# Substitutions in an antibody Fv modelled against a thioesterase

The starting design was a 221-residue antibody Fv that lay mainly across loops of its target, a thioesterase, and also reached a few strand and helix residues. All structures and binding effects are model predictions, and experiments might show otherwise.

Target: MSKQELVFEDYLFVFETVMCVRHTEIDLGQHVTIESLTALLSEARLRFLHAKGIKGINSDNQGLIIDTLQLVILSRIRVCEELLFEVGVEPIYDNGGSIVIKITRMHTGEVVAKARQHFRNYDFNLNKVIKHDNTTKEALYPHLFRL

Starting design: VH: QVQLQQSDAELVKPGASVKISCKASGYFFTKYYMHWAKQKPEQGLEWIGYIDPQTGETKYNEKFKGKATLTADKSSSTAYMQLNSLTSEDSAVYFCKRNSAIHWGQGTTLTVSS VL: DIQMTQSPASLSVSVGETVTITCRASENIILLLAWYQQKQGKSPQLLVYAGSVLADGVPSRFSGSGSGTQYSLKINSLQSEDFGSYYCQHSLNGPRTFGGGTRLEIK

Co-folded model of the target and the binder:
């Protein structure tokens, strides 16, 4: 069994952010579209990385890119729902890692979606995957695991 | 203040069934999977399976398919494990554990005695 | 299923000694490995998670290391309260199998 399931250890989740579903993010049935949910996942990831000091592409034209998304939708999400995004990172390796996200309804604890976004450290000048520098390793390693 | 309170020790006869409970408190029960493990005297731990309390989805160690059945009751925040067709090999301590490295129940001792 | 091979099965040592316990996984578990200590009659207690991160309240004489398929738990300057059983467990998909355990006894 080489492919990881979306069954996450709870100690991975070290960051939280709340988002409400907007009217522009729903279909005619008043439920969040998969496209909009993917965008909300990206926003949660970016807030997490920003909180860790990783603010997009650095001065050497290097940054984290997403190359794989695993997503399971467990419940339909309606407009104006308040959603808790719990975000963490699985242990990173030399040139990549995975951001994990669990989405719950704020007031009930019902899990509505789970995701894993695989990232690579990428040099846009060289157009290739590179190893993490020490700043990235420190930002994503020693401060991400809580009990 | 997460707590997992398991049901009391059981003494049962071979061939019977038993249902062990694990009552959760201090968190949203449906937010985390619940795992079960077996420990025979002087032996190591064996993983039995997990249940998603929200959906009822289960996954089992192949060794325990047919022996163990995992269920959950959202209204009482209680997970259950039923063990069927008991033999002396089922005599063990059984633990529930949240999908977390920290939160374990206190264990339920099952003794199967002829 | 991923097999976890833990060694040694038992170890008799004196207070103050340094001990290393190892676990080998049958496939890469990408640091998704925890170490537990279990005292007689008690539930397992977490020592290390994610391969190397100490759980809250765990003394610094404990350390975890390893990657890929090979992981170790090291106990420096053993104390009398460290005697008991130790287990590794992976949390990669499928059955979340445990290592066979290591009984740590006073010599």
């Amino acid at each position: 069994m080489s492919k990881q399931e979306l069954v996450f250890e709870d100690y991975l989740f070290v960051f939280e952010t709340v988002m409400c579903v907007r009217h522009t993010e729903i279909d005619l049935g008043q439920h969040v579209t998969i496209e909009s949910l993917t965008a909300l996942l990206s926003e949660a990831r970016l807030r997490f990385l920003h909180a860790k000091g990783i603010k997009g592409i650095n001065s050497d034209n290097q940054g984290l890119i997403i190359d794989t998304l695993q997503l399971v939708i467990l419940s339909r999400i309606r407009v104006c729902e308040e959603l808790l995004f719990e975000v963490g990172v699985e242990p990173i390796y030399d040139n990549g890692g995975s951001i994990v996200i669990k989405i719950t309804r704020m007031h009930t604890g019902e899990v509505v979606a789970k995701a894993r976004q695989h990232f690579r450290n990428y040099d846009f000048n060289l157009n290739k995957v590179i190893k993490h520098d020490n700043t990235t390793k420190e930002a994503l390693y020693p401060h991400l695991f809580r009990l | 203040q997460v707590q997992l309170q398991q049901s009391d020790a059981e003494l049962v006869k071979p061939g019977a069934s038993v249902k062990i409970s694990c009552k959760a408190s201090g968190y949203f029960f449906t937010k985390y999977y619940m795992h079960w493990a077996k420990q025979k005297p002087e032996q190591g731990l064996e993983w039995i399976g997990y249940i998603d309390p929200q959906t009822g989805e289960t996954k089992y160690n192949e060794k325990f398919k047919g022996k163990a059945t995992l269920t959950a009751d959202k209204s009482s925040s209680t997970a259950y494990m039923q063990l069927n067709s008991l033999t002396s090999e089922d005599s063990a301590v059984y633990f529930c554990k949240r999908n977390s490295a920290i939160h374990w129940g206190q264990g339920t001792t099952l003794t199967v005695s002829s | 299923d991923i097999q976890m091979t833990q060694s040694p099965a038992s170890l008799s040592v004196s207070v103050g000694e340094t001990v290393t316990i190892t676990c080998r996984a049958s496939e890469n578990i990408i640091l998704l490995l925890a170490w537990y200590q279990q005292k007689q009659g008690k539930s397992p207690q977490l020592l290390v998670y994610a391969g190397s991160v100490l759980a809250d309240g765990v003394p610094s004489r404990f350390s975890g290391s390893g990657s890929g398929t090979q992981y170790s738990l090291k106990i420096n300057s053993l104390q009398s309260e460290d005697f008991g059983s130790y287990y590794c467990q992976h949390s990669l998909n499928g059955p979340r199998t445990f290592g066979g355990g290591t009984r740590l006894e006073i010599k």

Binder residues carry the prefix H: (heavy chain) or L: (light chain), and target residues carry none. Numbering is sequential along each chain and follows no antibody scheme.

Both chains gathered around the target's N-terminal stretch, where H:K59 formed a salt bridge with E5, H:R98 formed another with D10, and H:Y33 and H:Y50 lay against V7. CDR-H1 and CDR-H2 also covered T108 to V111, while the light chain met Y11, P91 and the C-terminal tail.

## Round 1

H:K31H + L:L31I altered the first CDR of each chain. H:K31 had formed a salt bridge with E86, rested against K102 and T104, and hydrogen-bonded through its backbone to K102; L:L31 had touched P91. On this prediction, the pair would make binding much weaker. No reliable pose emerged. Losing the positive charge beside E86 was a plausible cause, although neither substitution was tested alone.

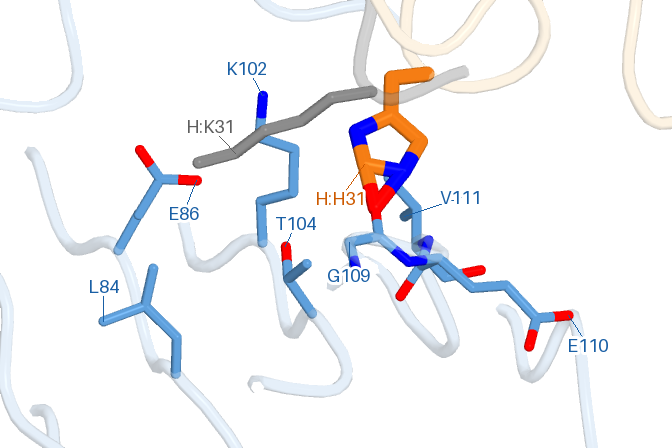
H:K31H near E86, K102 and T104, with the old side chain gray, the new one orange and target residues blue. Dashes in these pictures mark polar contacts in a single prediction; the discussion ignores those that don't recur across predictions.

## Round 2

H:A101P replaced a CDR-H3 alanine that lay against Y11. After the substitution, the binder showed a large predicted loss in affinity relative to the parent. Its placement became uncertain. Proline restricts the backbone and lacks an amide hydrogen, so it may have distorted a loop that bonded to the target through its main chain.

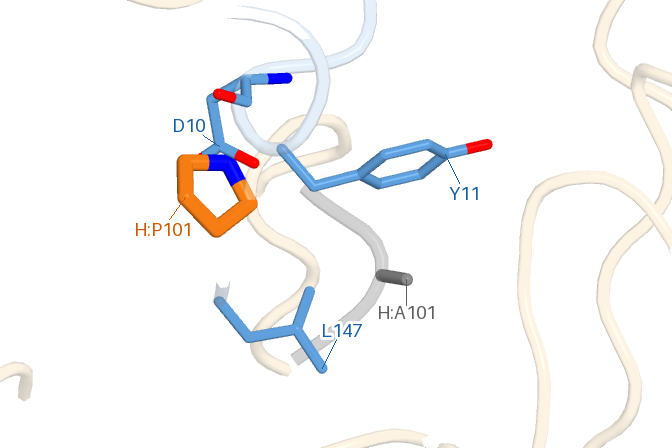
H:A101P laid onto the parent's pose, beside D10, Y11 and L147.

## Round 3

H:F28Y added a hydroxyl to the CDR-H1 ring that covered T108 and G109. Were the binder to take it on, the expected result would be essentially no change in binding. The tyrosine kept those contacts and hydrogen-bonded to the backbone of H107, while L:L46 lost L147. The new bond perhaps only repaid the cost of displacing water, and the substitution was not kept.

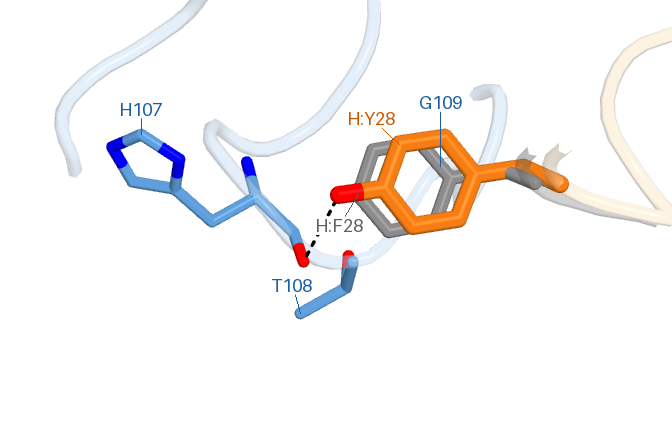
H:F28Y beside H107, T108 and G109.

## Round 4

L:R96N removed the charge from a CDR-L3 residue that only grazed V7. If it were made, modelled binding would probably be untouched. The asparagine sat marginally against E9, L:S91 gained a hydrogen bond to E9, and H:Y50 lost E5 and V7. These shifts may have cancelled, and the parent was retained.

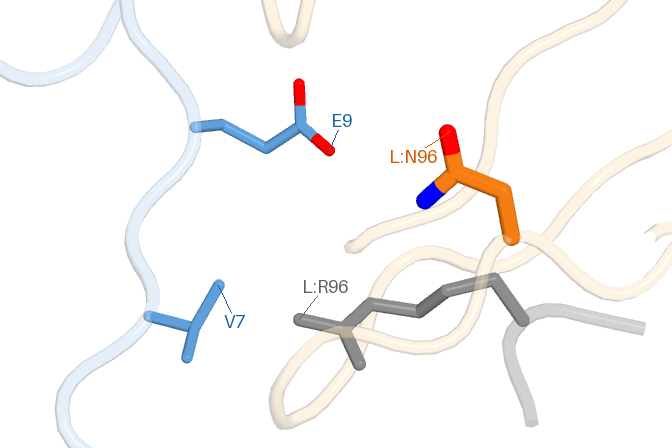
L:R96N with V7 and E9.

## Round 5

L:R96E reversed the charge of the same arginine near V7. Assessed computationally, this binder fell far short of the parent. No dependable pose was found. Because neutral asparagine had been tolerated, the likely problem was an added negative charge near acidic E5 and E9.

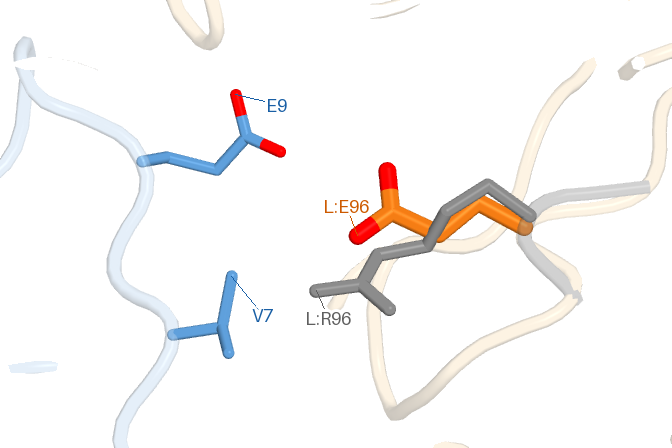
L:R96E with V7 and E9.

## Round 6

H:Q54W replaced a CDR-H2 glutamine that lay against E110 and V111 and hydrogen-bonded to the V111 backbone. Carrying it, the modelled complex appeared much less stable than the parent. Its contacts could not be assigned with confidence. The bulky indole probably could not reproduce the slender amide's fit against the target backbone.

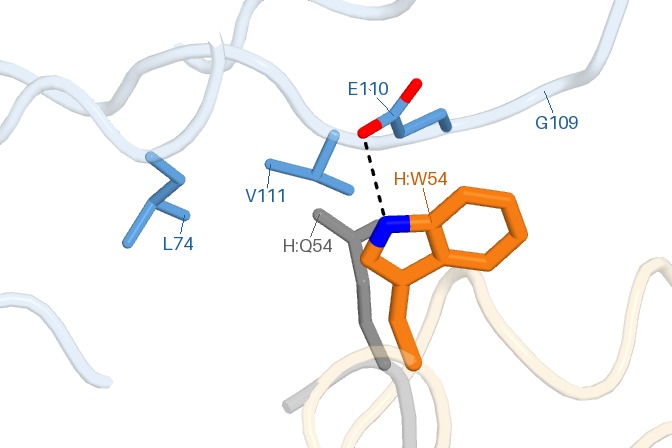
H:Q54W near G109, E110 and V111.

## Round 7

H:Y32F removed the hydroxyl from a CDR-H1 tyrosine resting on D10. As predicted here, it would leave binding about the same. The ring still met D10, suggesting that the hydroxyl was dispensable in this setting, although H:Q54 lost E110, and H:I102 and L:L46 lost L147. The starting design remained the parent.

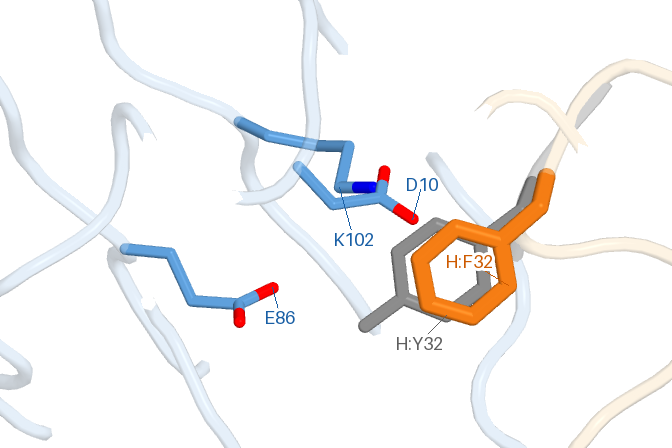
H:Y32F with D10, E86 and K102.

## Round 8

H:S100G + L:N93D changed both third CDRs. H:S100 had only brushed E9 and D10, and L:N93 had leaned on E5. After these substitutions, the binder showed a predicted gain in affinity and became the new parent.

The H:G100 backbone hydrogen-bonded to E9, and L:D93 formed a salt bridge with R116. Hydrogen bonds also appeared from H:N99 to D10 and from L:S91 to E9, while the H:Y50 bond to E5 and the H:R98 bridge to D10 disappeared. Glycine's flexibility, the new charge pair or both could have been responsible.

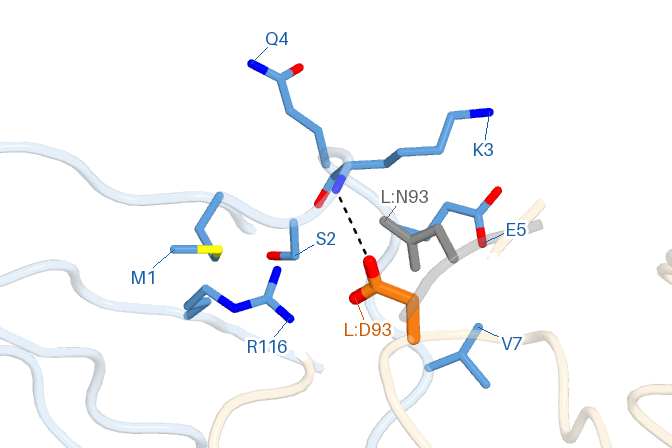
L:N93D near K3, E5 and R116.

## Round 9

H:Y32F was repeated in the new parent, where the tyrosine still rested on D10. Were this binder to take it on, the predicted result would be a large loss of binding. Phenylalanine kept the D10 contact, but the H:G100 backbone bond to E9 was lost. The hydroxyl may have mattered more once the neighbouring contacts had rearranged, so tolerance in one parent did not transfer to the next.

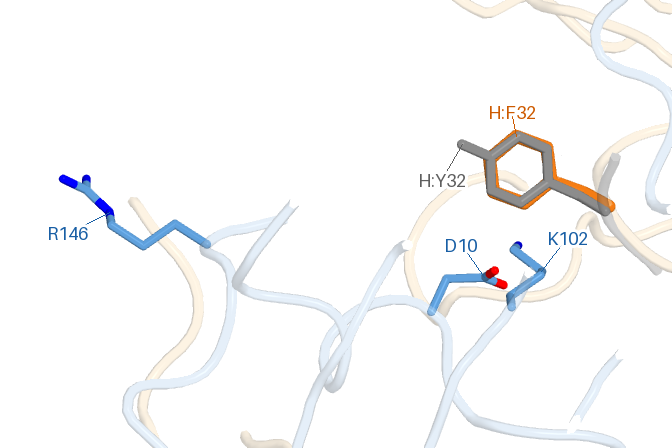
H:Y32F with D10, K102 and R146.

## Round 10

H:Q54L + L:D93W made two polar positions hydrophobic. H:Q54 had touched E110 and bonded to the V111 backbone, and L:D93 had paired with R116. If both were made, modelled binding would probably be severely compromised. The binder could not be placed reliably. Leucine cannot form the side-chain hydrogen bond, nor tryptophan the salt bridge, and either loss could have contributed.

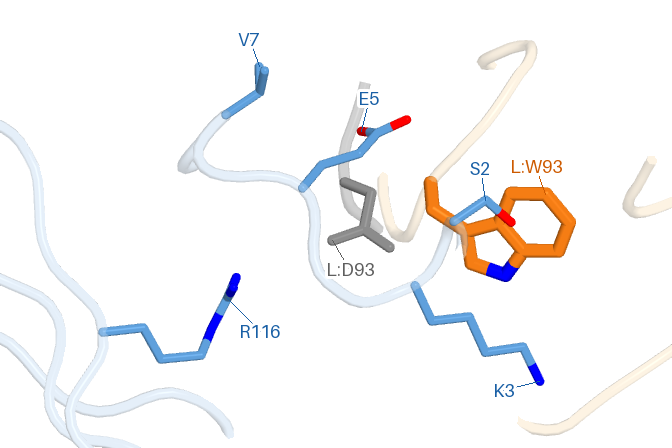
L:D93W near K3, E5 and R116.

## Round 11

L:L32F enlarged a CDR-L1 residue in contact with Y11 and P91. On computed binding, this variant far outperformed the parent and replaced it. The phenylalanine lay against K3, E90 and P91, and its broad ring probably filled the space between these loop segments better. Elsewhere, H:T30 bonded to the G109 backbone, L:I30 reached S2 and H:R98 regained its bridge to D10. H:K59 stopped packing against E5, and H:N99 lost a hydrogen bond to D10.

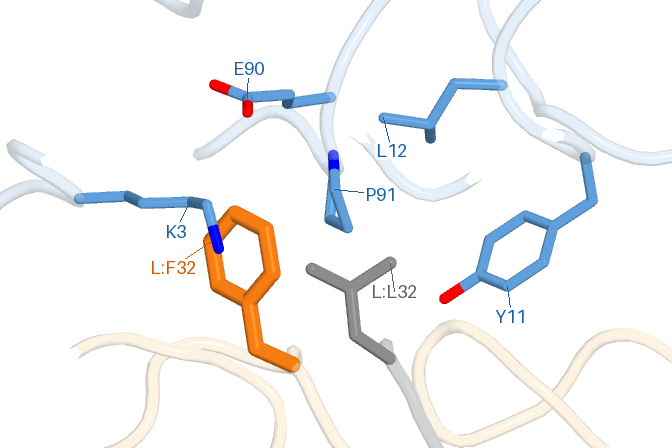
L:L32F among K3, Y11, E90 and P91.

## Round 12

L:G94R replaced a CDR-L3 glycine whose backbone hydrogen-bonded to E5. With arginine there, the predicted complex appeared far less stable than the parent. No trustworthy pose remained. Although a positive charge might seem suited to E5, the loop probably needed glycine's small size or backbone freedom.

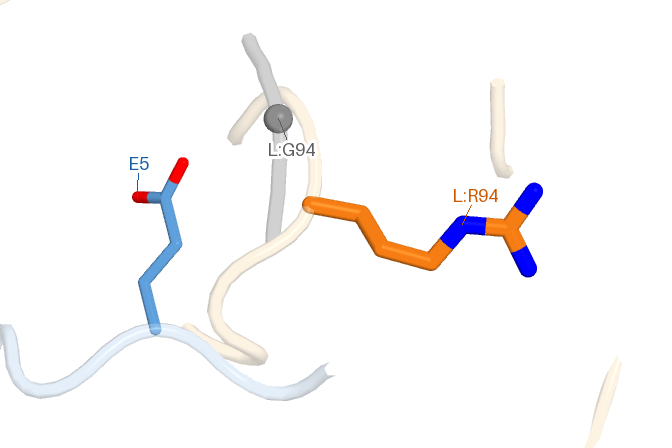
L:G94R beside E5.

## Round 13

H:Y32H exchanged the tyrosine on D10 for a smaller polar ring. On this prediction, binding would be no different to any clear degree. Histidine stayed against D10 and hydrogen-bonded to it, perhaps compensating for the lost phenol. It was not carried forward.

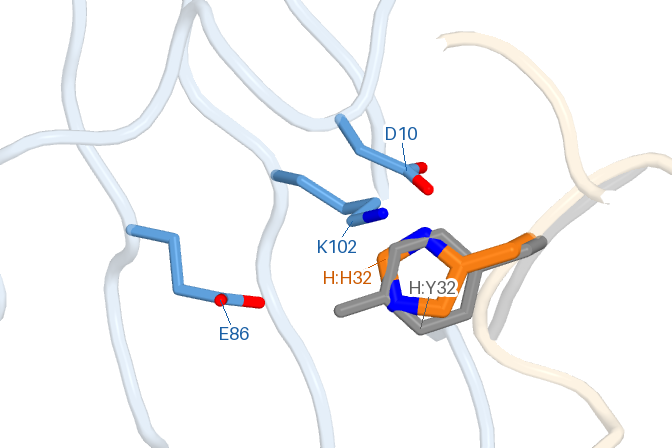
H:Y32H with D10, E86 and K102.

## Round 14

H:Y33T + H:G100S shortened a CDR-H1 side chain and restored the CDR-H3 serine. H:Y33 had covered V7 and hydrogen-bonded to K114, while H:G100 by then only skimmed E9, D10 and Y11. After both substitutions, predicted affinity was on a par with that of the parent, which was retained. Threonine kept V7 but not K114, and serine lay against D10 and bonded to it. A loss and a gain may have balanced, or both changes may have mattered little.

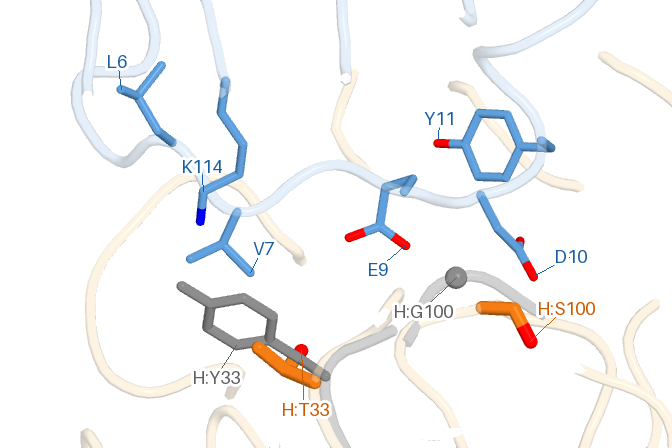
H:Y33T + H:G100S near V7, D10 and K114.

## Round 15

H:A101S added a hydroxyl to an alanine that made only glancing contact with D10. Were the binder to adopt it, the expected result would be improved binding, and it was kept. The serine merely grazed Y11, so its own contacts did not explain the gain. However, H:G100 formed main-chain hydrogen bonds with the D10 and Y11 backbones and L:L46 met Y11, while H:R98 lost its bridge to D10. Serine may have acted by reseating the loop.

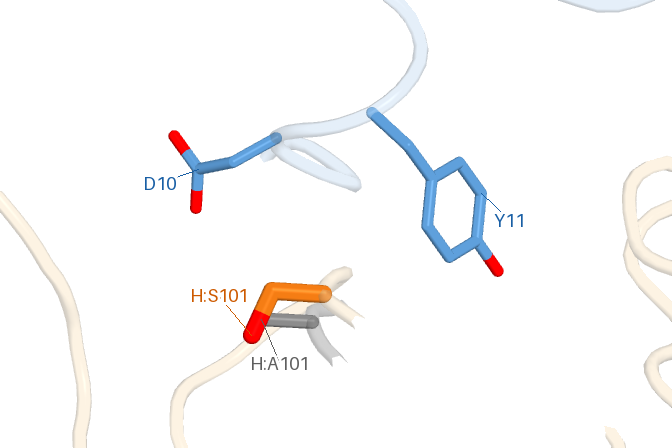
H:A101S beside D10 and Y11.

## The final design and the target's preferences

The best design carried H:S100G + H:A101S + L:L32F + L:N93D. It was predicted to bind far better than the start, with a confidently modelled interface.

Final design: VH: QVQLQQSDAELVKPGASVKISCKASGYFFTKYYMHWAKQKPEQGLEWIGYIDPQTGETKYNEKFKGKATLTADKSSSTAYMQLNSLTSEDSAVYFCKRNGSIHWGQGTTLTVSS VL: DIQMTQSPASLSVSVGETVTITCRASENIILFLAWYQQKQGKSPQLLVYAGSVLADGVPSRFSGSGSGTQYSLKINSLQSEDFGSYYCQHSLDGPRTFGGGTRLEIK

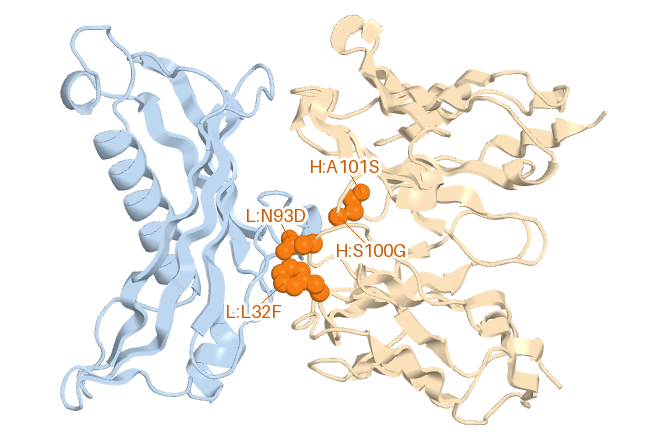
The final complex, with the target pale blue, the binder pale orange and side chains that differ from the start as orange spheres.

The predictions favored an aromatic ring at L:32 against K3, E90 and P91, which gave the largest gain. They also favored small residues where binder loops met the N-terminal stretch: glycine at L:94, serine at H:101, and glycine or possibly serine at H:100. Aspartate at L:93 was never isolated, and in the final model it bonded to the Q4 and E5 backbones instead of pairing with R116.

The predictions further supported keeping glutamine at H:54 against the V111 backbone, a polar ring at H:32 over D10 and, less certainly, lysine at H:31 beside E86. Added side-chain hydrogen bonds at H:28 and H:32 brought no clear benefit. Modelled binding argued against proline at H:101, tryptophan at H:54, arginine at L:94 and a negative charge at L:96, where the retained arginine finally paired with E5.